Designing a Minibinder Against a Ferruginibacter DUF4440 Protein

We begin with a helical minibinder of 63 residues, which has no confidently modelled placement on its target, a DUF4440 domain-containing protein from Ferruginibacter. All structures and outcomes here are computed predictions, with nothing measured in an assay.

Target sequence: MRRKKFYFLLMPFFLLTACYQTAGIKDATEQKAEMIAAEISFSEMSKQKGTRAAFMQFIDSNGVLLRPNCFPLVGADAIDFISQSNDTAYTMIWQPKGGNIAASGELGYTFGVYSVLPKNKVAAMHGTYVNIWKKQVNGSWKLLLDSGNEGIDIQK

Starting binder: PDPMLAIVRLFEPEGYPDPEAQVPFLGMFSRPELEMLEKRMLDRVEPEDRERVREIFRRAMER

Modelled complex:
Amino acid sequence: MRRKKFYFLLMPFFLLTACYQTAGIKDATEQKAEMIAAEISFSEMSKQKGTRAAFMQFIDSNGVLLRPNCFPLVGADAIDFISQSNDTAYTMIWQPKGGNIAASGELGYTFGVYSVLPKNKVAAMHGTYVNIWKKQVNGSWKLLLDSGNEGIDIQK
Amino acid sequence: PDPMLAIVRLFEPEGYPDPEAQVPFLGMFSRPELEMLEKRMLDRVEPEDRERVREIFRRAMER
Repeated sequence: MRRKKFYFLLMPFFLLTACYQTAGIKDATEQKAEMIAAEISFSEMSKQKGTRAAFMQFIDSNGVLLRPNCFPLVGADAIDFISQSNDTAYTMIWQPKGGNIAASGELGYTFGVYSVLPKNKVAAMHGTYVNIWKKQVNGSWKLLLDSGNEGIDIQK
Repeated sequence: PDPMLAIVRLFEPEGYPDPEAQVPFLGMFSRPELEMLEKRMLDRVEPEDRERVREIFRRAMER
């Protein structure tokens, strides 16, 4: 009697769980790949069109920049900071070293190394960064937060 | 646009002259994730690209 009651109570739940597991497996791993592809596209745009254009394209309207000697730059303040930057003297690129995504698939982070390559052929500068990404309702990925540290020596 | 095919294009042969250059991206994924990504990519690429996809993932999993 208790075994039949237990079995009936769980049978609809098992069917729903099976559907969610299938969708969750696809969403979680593929969404992580999409986020990292967005990170790579962000760096490629910085290389091809300049860092200001890349940040303008990818920053969320409420995005956050954390920069040395600044309070957090939020939303309009972040966008103003980007628009006032001068990127004509260098090329900036970055490479993700890792990251992960929430089980829901729409929020995640990347971290890695950035390089600033001055166009006047002086030595490159390197640092570390973290980016937080969110998938928008239209399917695109936007940068919610960017933070970086300066002054690493890239060793072998 | 299939996001898996967009990822495959990041590893075009002309973009990476050394196959080891493709491993840092795939190194951000666990072995179960790599197995699922390979299966998805093999289902989406043209037959002539399948062996290249298998080799890329084989090298990533050998780490």

Each candidate makes substitutions in the reference, the best binder so far, and is compared with it.

What would you expect from Phe29Tyr, in a binder loop? Result: expect weaker binding. The substitution adds a polar hydroxyl to a hydrophobic ring, but neither version docks reliably, so contacts cannot explain the decline.

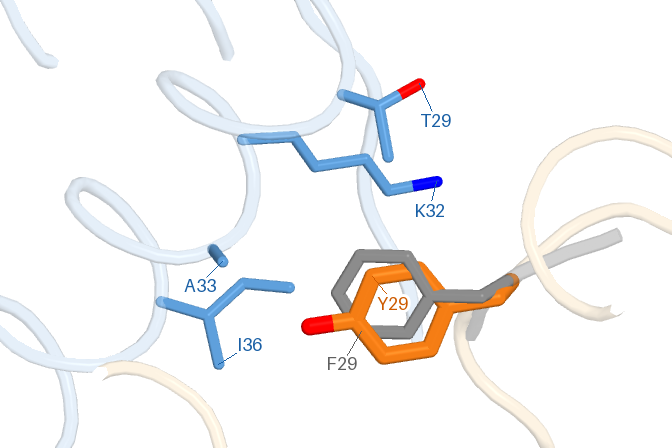
Phe29Tyr with target Thr29, Lys32, Ala33 and Ile36, showing the old side chain in gray, the new in orange and target residues in blue. These views use one predicted model apiece and draw its polar contacts as dashes; only those that persist from model to model count as bonds in the text.

Is binding lower or higher after Pro3Ser in the first helix and Glu33Asp in the third? Result: neither; the prediction is essentially the same. One removes a rigid ring and the other shortens an acid. The placement stays uncertain, and we keep the starting design.

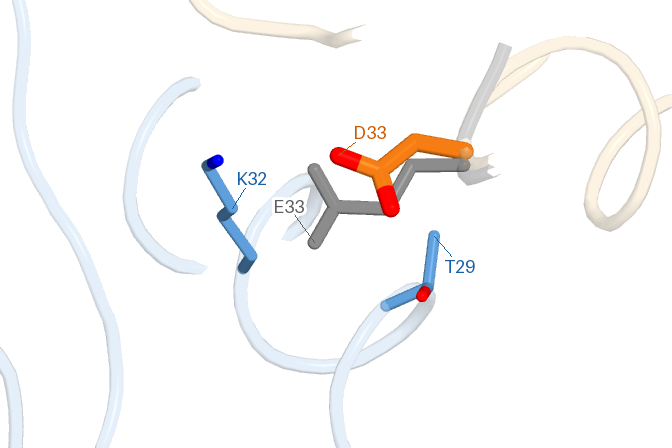
Glu33Asp with target Thr29 and Lys32.

Would Pro3Thr and Glu33Lys, at those same positions, disrupt binding? Result: yes, it is predicted to weaken. Reversing the charge may be the cost, but with two substitutions and no trustworthy pose, we cannot assign blame.

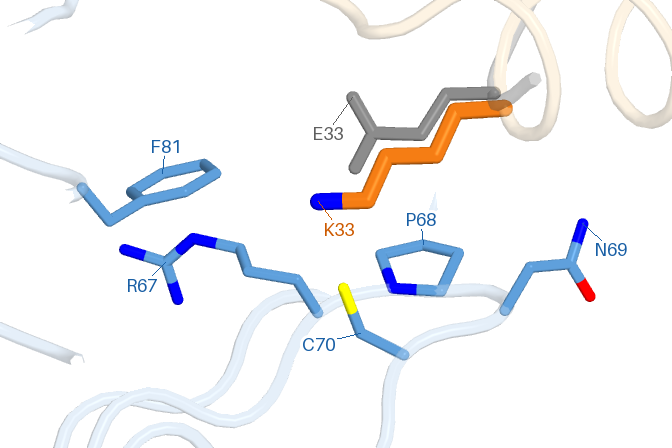
Glu33Lys with target Arg67, Pro68, Asn69, Cys70 and Phe81, the old binder overlaid on the new pose.

Is the binder worse after Leu37Glu in the third helix? Result: yes, it is predicted to bind worse. An acid may be unwelcome where a hydrophobic side chain stood, though there are no dependable contacts to confirm this.

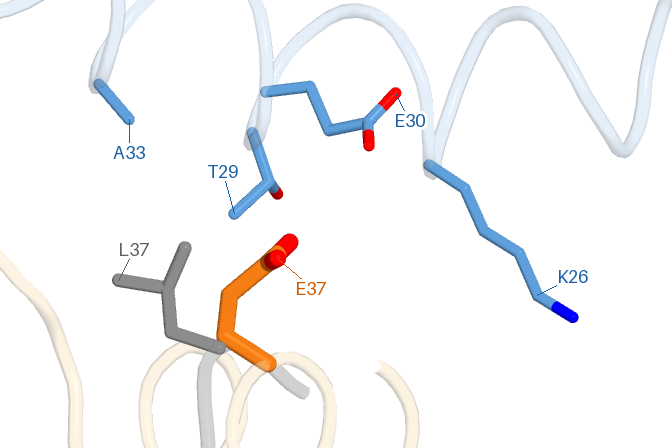
Leu37Glu with target Lys26, Thr29, Glu30 and Ala33.

What would you expect from Leu10Ser in the first helix? Result: expect roughly unchanged binding. A large hydrophobic residue becomes small and polar, but without a settled interface this says little about the position. Leu10 stays.

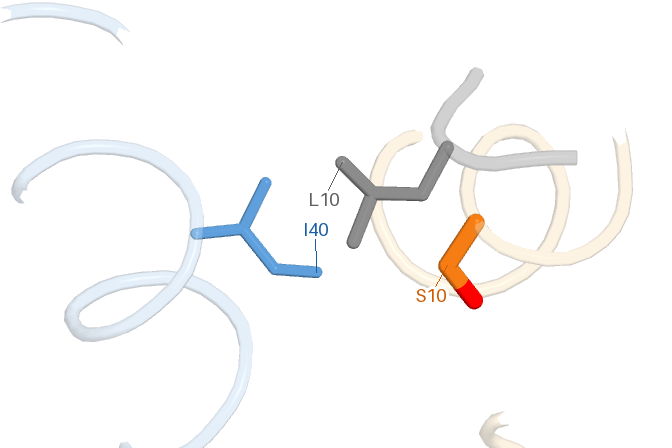
Leu10Ser with target Ile40, the old binder overlaid on the new pose.

Is binding lower or higher after Glu14Arg in a loop and Met36Ile in the third helix? Result: higher, by prediction. A credible pose emerges, with the binder's Ile36 against target Thr29, while Arg14 has no lasting contact. Isoleucine may offer threonine's methyl group a firmer surface than flexible methionine, and arginine may help through overall charge. We cannot separate them, and both enter the new reference.

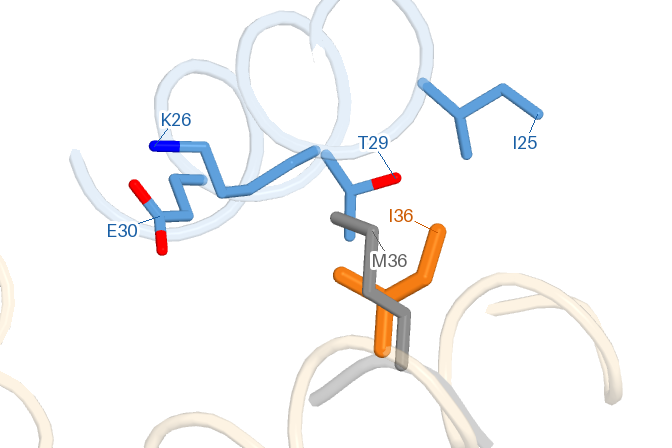
Met36Ile with target Ile25, Lys26, Thr29 and Glu30.

Would Met4Arg in the first helix and Leu37Thr in the third disrupt binding? Result: yes, severely, in the prediction. Met4 lies against target Glu30 and Leu37 against target Thr29, and after the substitutions the pose is no longer reliable. Giving up two hydrophobic contacts is a plausible cause, though either substitution could dominate.

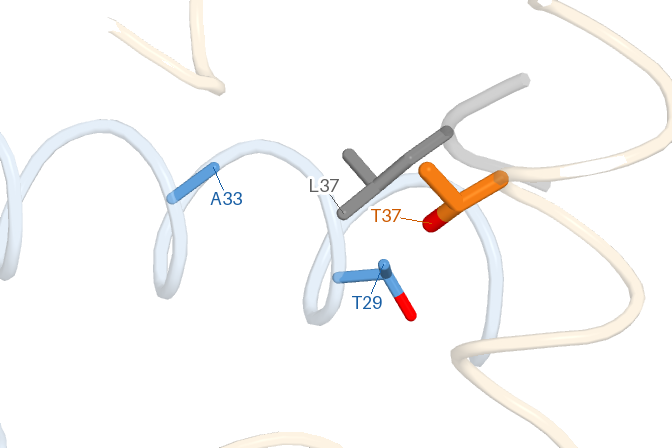
Leu37Thr with target Thr29 and Ala33.

Is the binder worse after Ile36Leu? Result: no, it is predicted to bind about the same. The pose moves, but leucine meets target Thr29 as isoleucine does, suggesting that either shape serves here. The reference keeps isoleucine.

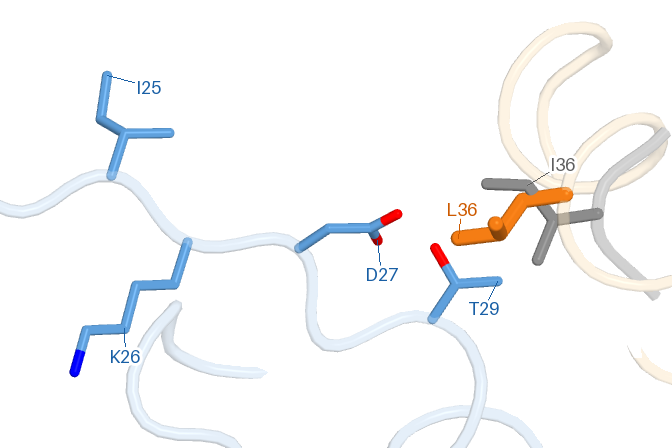
Ile36Leu with target Ile25, Lys26, Asp27 and Thr29.

What would you expect from Arg40Tyr in the third helix? Result: expect weaker binding. Arg40 rests against target Glu30 and forms a salt bridge with it. Tyrosine cannot supply that positive charge, which probably explains why the placement becomes uncertain.

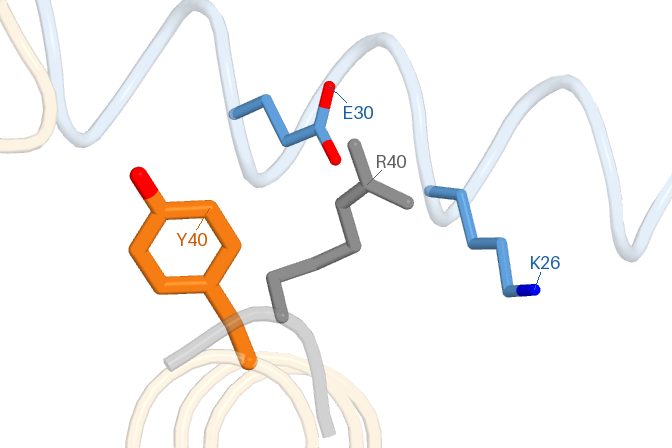
Arg40Tyr with target Lys26 and Glu30.

Is binding lower or higher after Ile7Val in the first helix? Result: much higher, by prediction. Isoleucine touches target Ala33, whereas valine, one carbon smaller, touches both Ala33 and Glu34. As the pose shifts, binder Met4 also reaches target Glu34, and binder Leu37 leaves target Thr29. Alanine's tiny side chain may let the helices approach more closely when its partner is small too. This candidate becomes the reference.

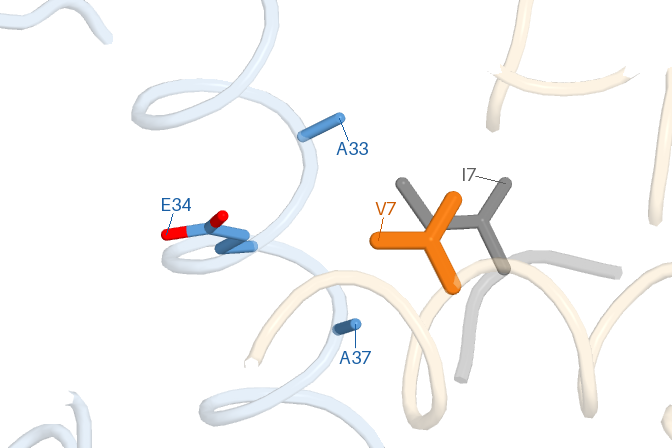
Ile7Val with target Ala33, Glu34 and Ala37.

Would Glu33Asp together with Ile36Leu disrupt binding? Result: yes, the predicted loss is large. In the reference, binder Glu33 lies against target Thr29 and forms a salt bridge with target Lys32, while binder Ile36 touches target Asp27 and Thr29. The candidate has no dependable pose.

Both substitutions have appeared in neutral candidates, but Glu33Asp came before there was a settled interface, and Ile36Leu before Val7 shifted it. Aspartate may now be too short for the salt bridge, or leucine may fit the new arrangement poorly.

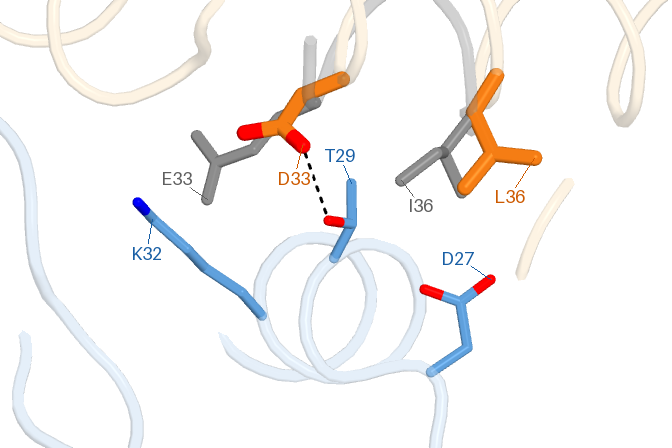
Glu33Asp and Ile36Leu with target Asp27, Thr29 and Lys32.

Is the binder worse after Pro24Arg in the second helix? Result: no, it is predicted to bind better. Neither residue makes steady contact with the target. Elsewhere, binder Pro3 gains target Glu30, binder Phe25 gains target Ile40 and binder Leu37 regains target Thr29, while Met4 loses target Glu34. The effect seems indirect: removing proline may relax the helix, or the added charge may help. Arg24 joins the reference.

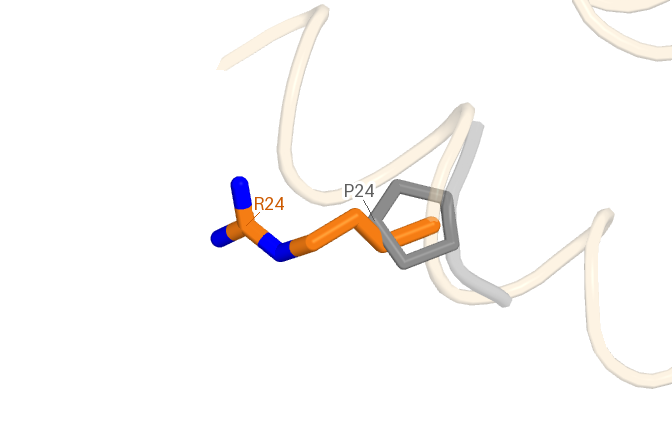
Pro24Arg, with no target residue near enough to draw.

What would you expect from Leu5Pro in the first helix? Result: expect weaker binding. Leucine has no lasting target contact, whereas proline touches target Glu34, as binder Val7 now does too. The added contacts do not explain the decline. Proline lacks a backbone amide hydrogen and may distort the helix.

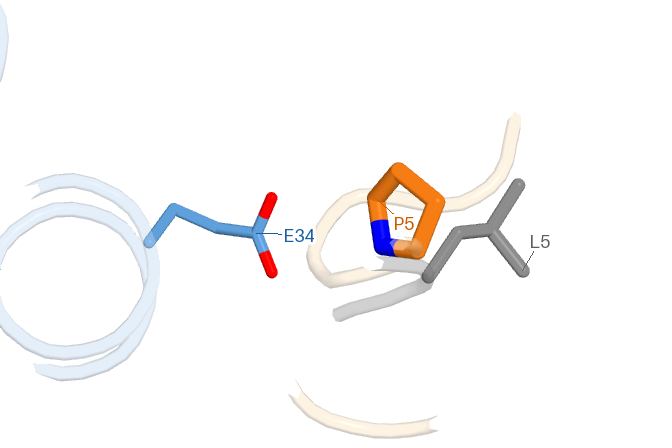
Leu5Pro with target Glu34.

Is binding lower or higher after Ala6Gly, one position along? Result: lower, by prediction. Alanine only grazes target Ala37. Glycine makes a backbone hydrogen bond to target Glu34, which binder Val7 also reaches, but binder Pro3 loses target Glu30. Glycine's flexibility tends to destabilize helices, and that may outweigh the new bond.

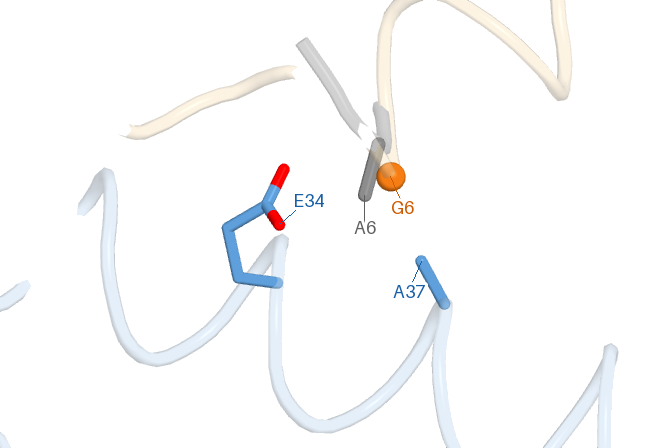
Ala6Gly with target Glu34 and Ala37.

Would Asp43Ala in the third helix disrupt binding? Result: no, predicted binding looks undisturbed. Neither side chain engages the target steadily, so this acid appears dispensable. With nothing gained, the reference stands.

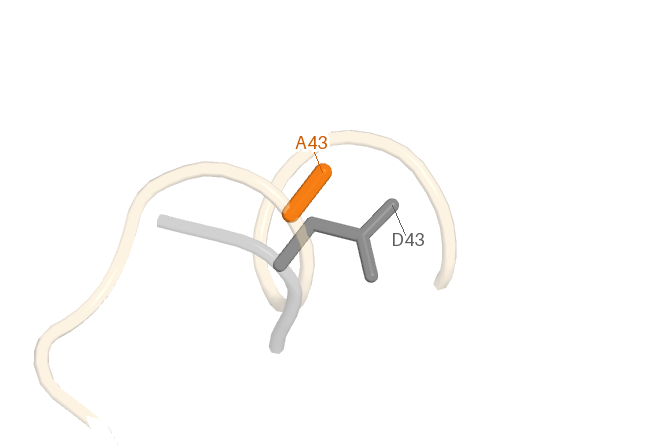
Asp43Ala, with no target residue near enough to draw.

Is the binder worse after Tyr16Ala in a loop? Result: no, it is predicted to bind about the same. Tyrosine leans on target Ile40, and alanine gives up that contact. Binder Leu10 and Phe25 also cover Ile40 in the reference, perhaps making the tyrosine redundant. The substitution is not kept.

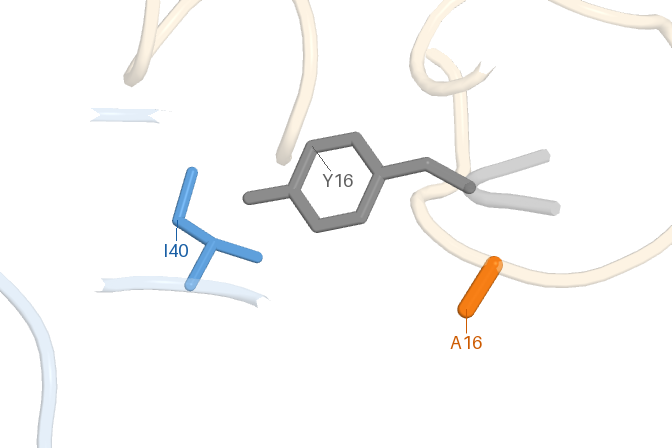
Tyr16Ala with target Ile40.

The best design overall is therefore the Pro24Arg candidate, carrying Ile7Val, Glu14Arg, Pro24Arg and Met36Ile. It has a confidently modelled interface and is predicted to bind far better than the start.

Final binder: PDPMLAVVRLFEPRGYPDPEAQVRFLGMFSRPELEILEKRMLDRVEPEDRERVREIFRRAMER

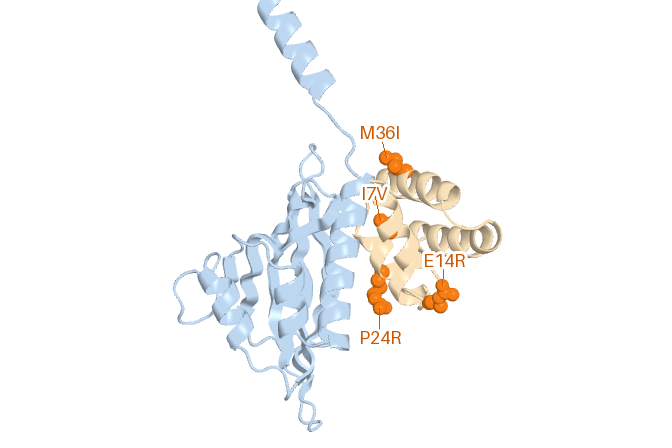
The final complex, with the target in pale blue, the binder in pale orange and side chains that differ from the start as orange spheres.

So what does this target want? The predictions favor hydrophobic cover along its helical surface from Thr29 to Ile40. At binder position 7, facing target Ala33, they prefer valine to the larger isoleucine. Binder Ile36 and Leu37 cover target Thr29, and binder Pro3 and Met4 rest against target Glu30. Binder Leu10, Phe25 and Phe29 extend the cover across target Ala33, Ile36, Ala37 and Ile40. Binder Met28 reaches the target's strand residues Pro96 to Gly98 and makes a backbone hydrogen bond to its Lys32. Several of these roles rest on the modelled structure alone.

The predictions also favor two long, charged side chains: binder Arg40 opposite target Glu30 and, with less direct evidence, binder Glu33 opposite target Lys32. They favor arginine over proline at binder position 24, away from the contacts. They weigh against breaking either salt bridge, making position 37 polar, adding a hydroxyl to Phe29, and putting proline at position 5 or glycine at position 6, even when doing so adds contacts.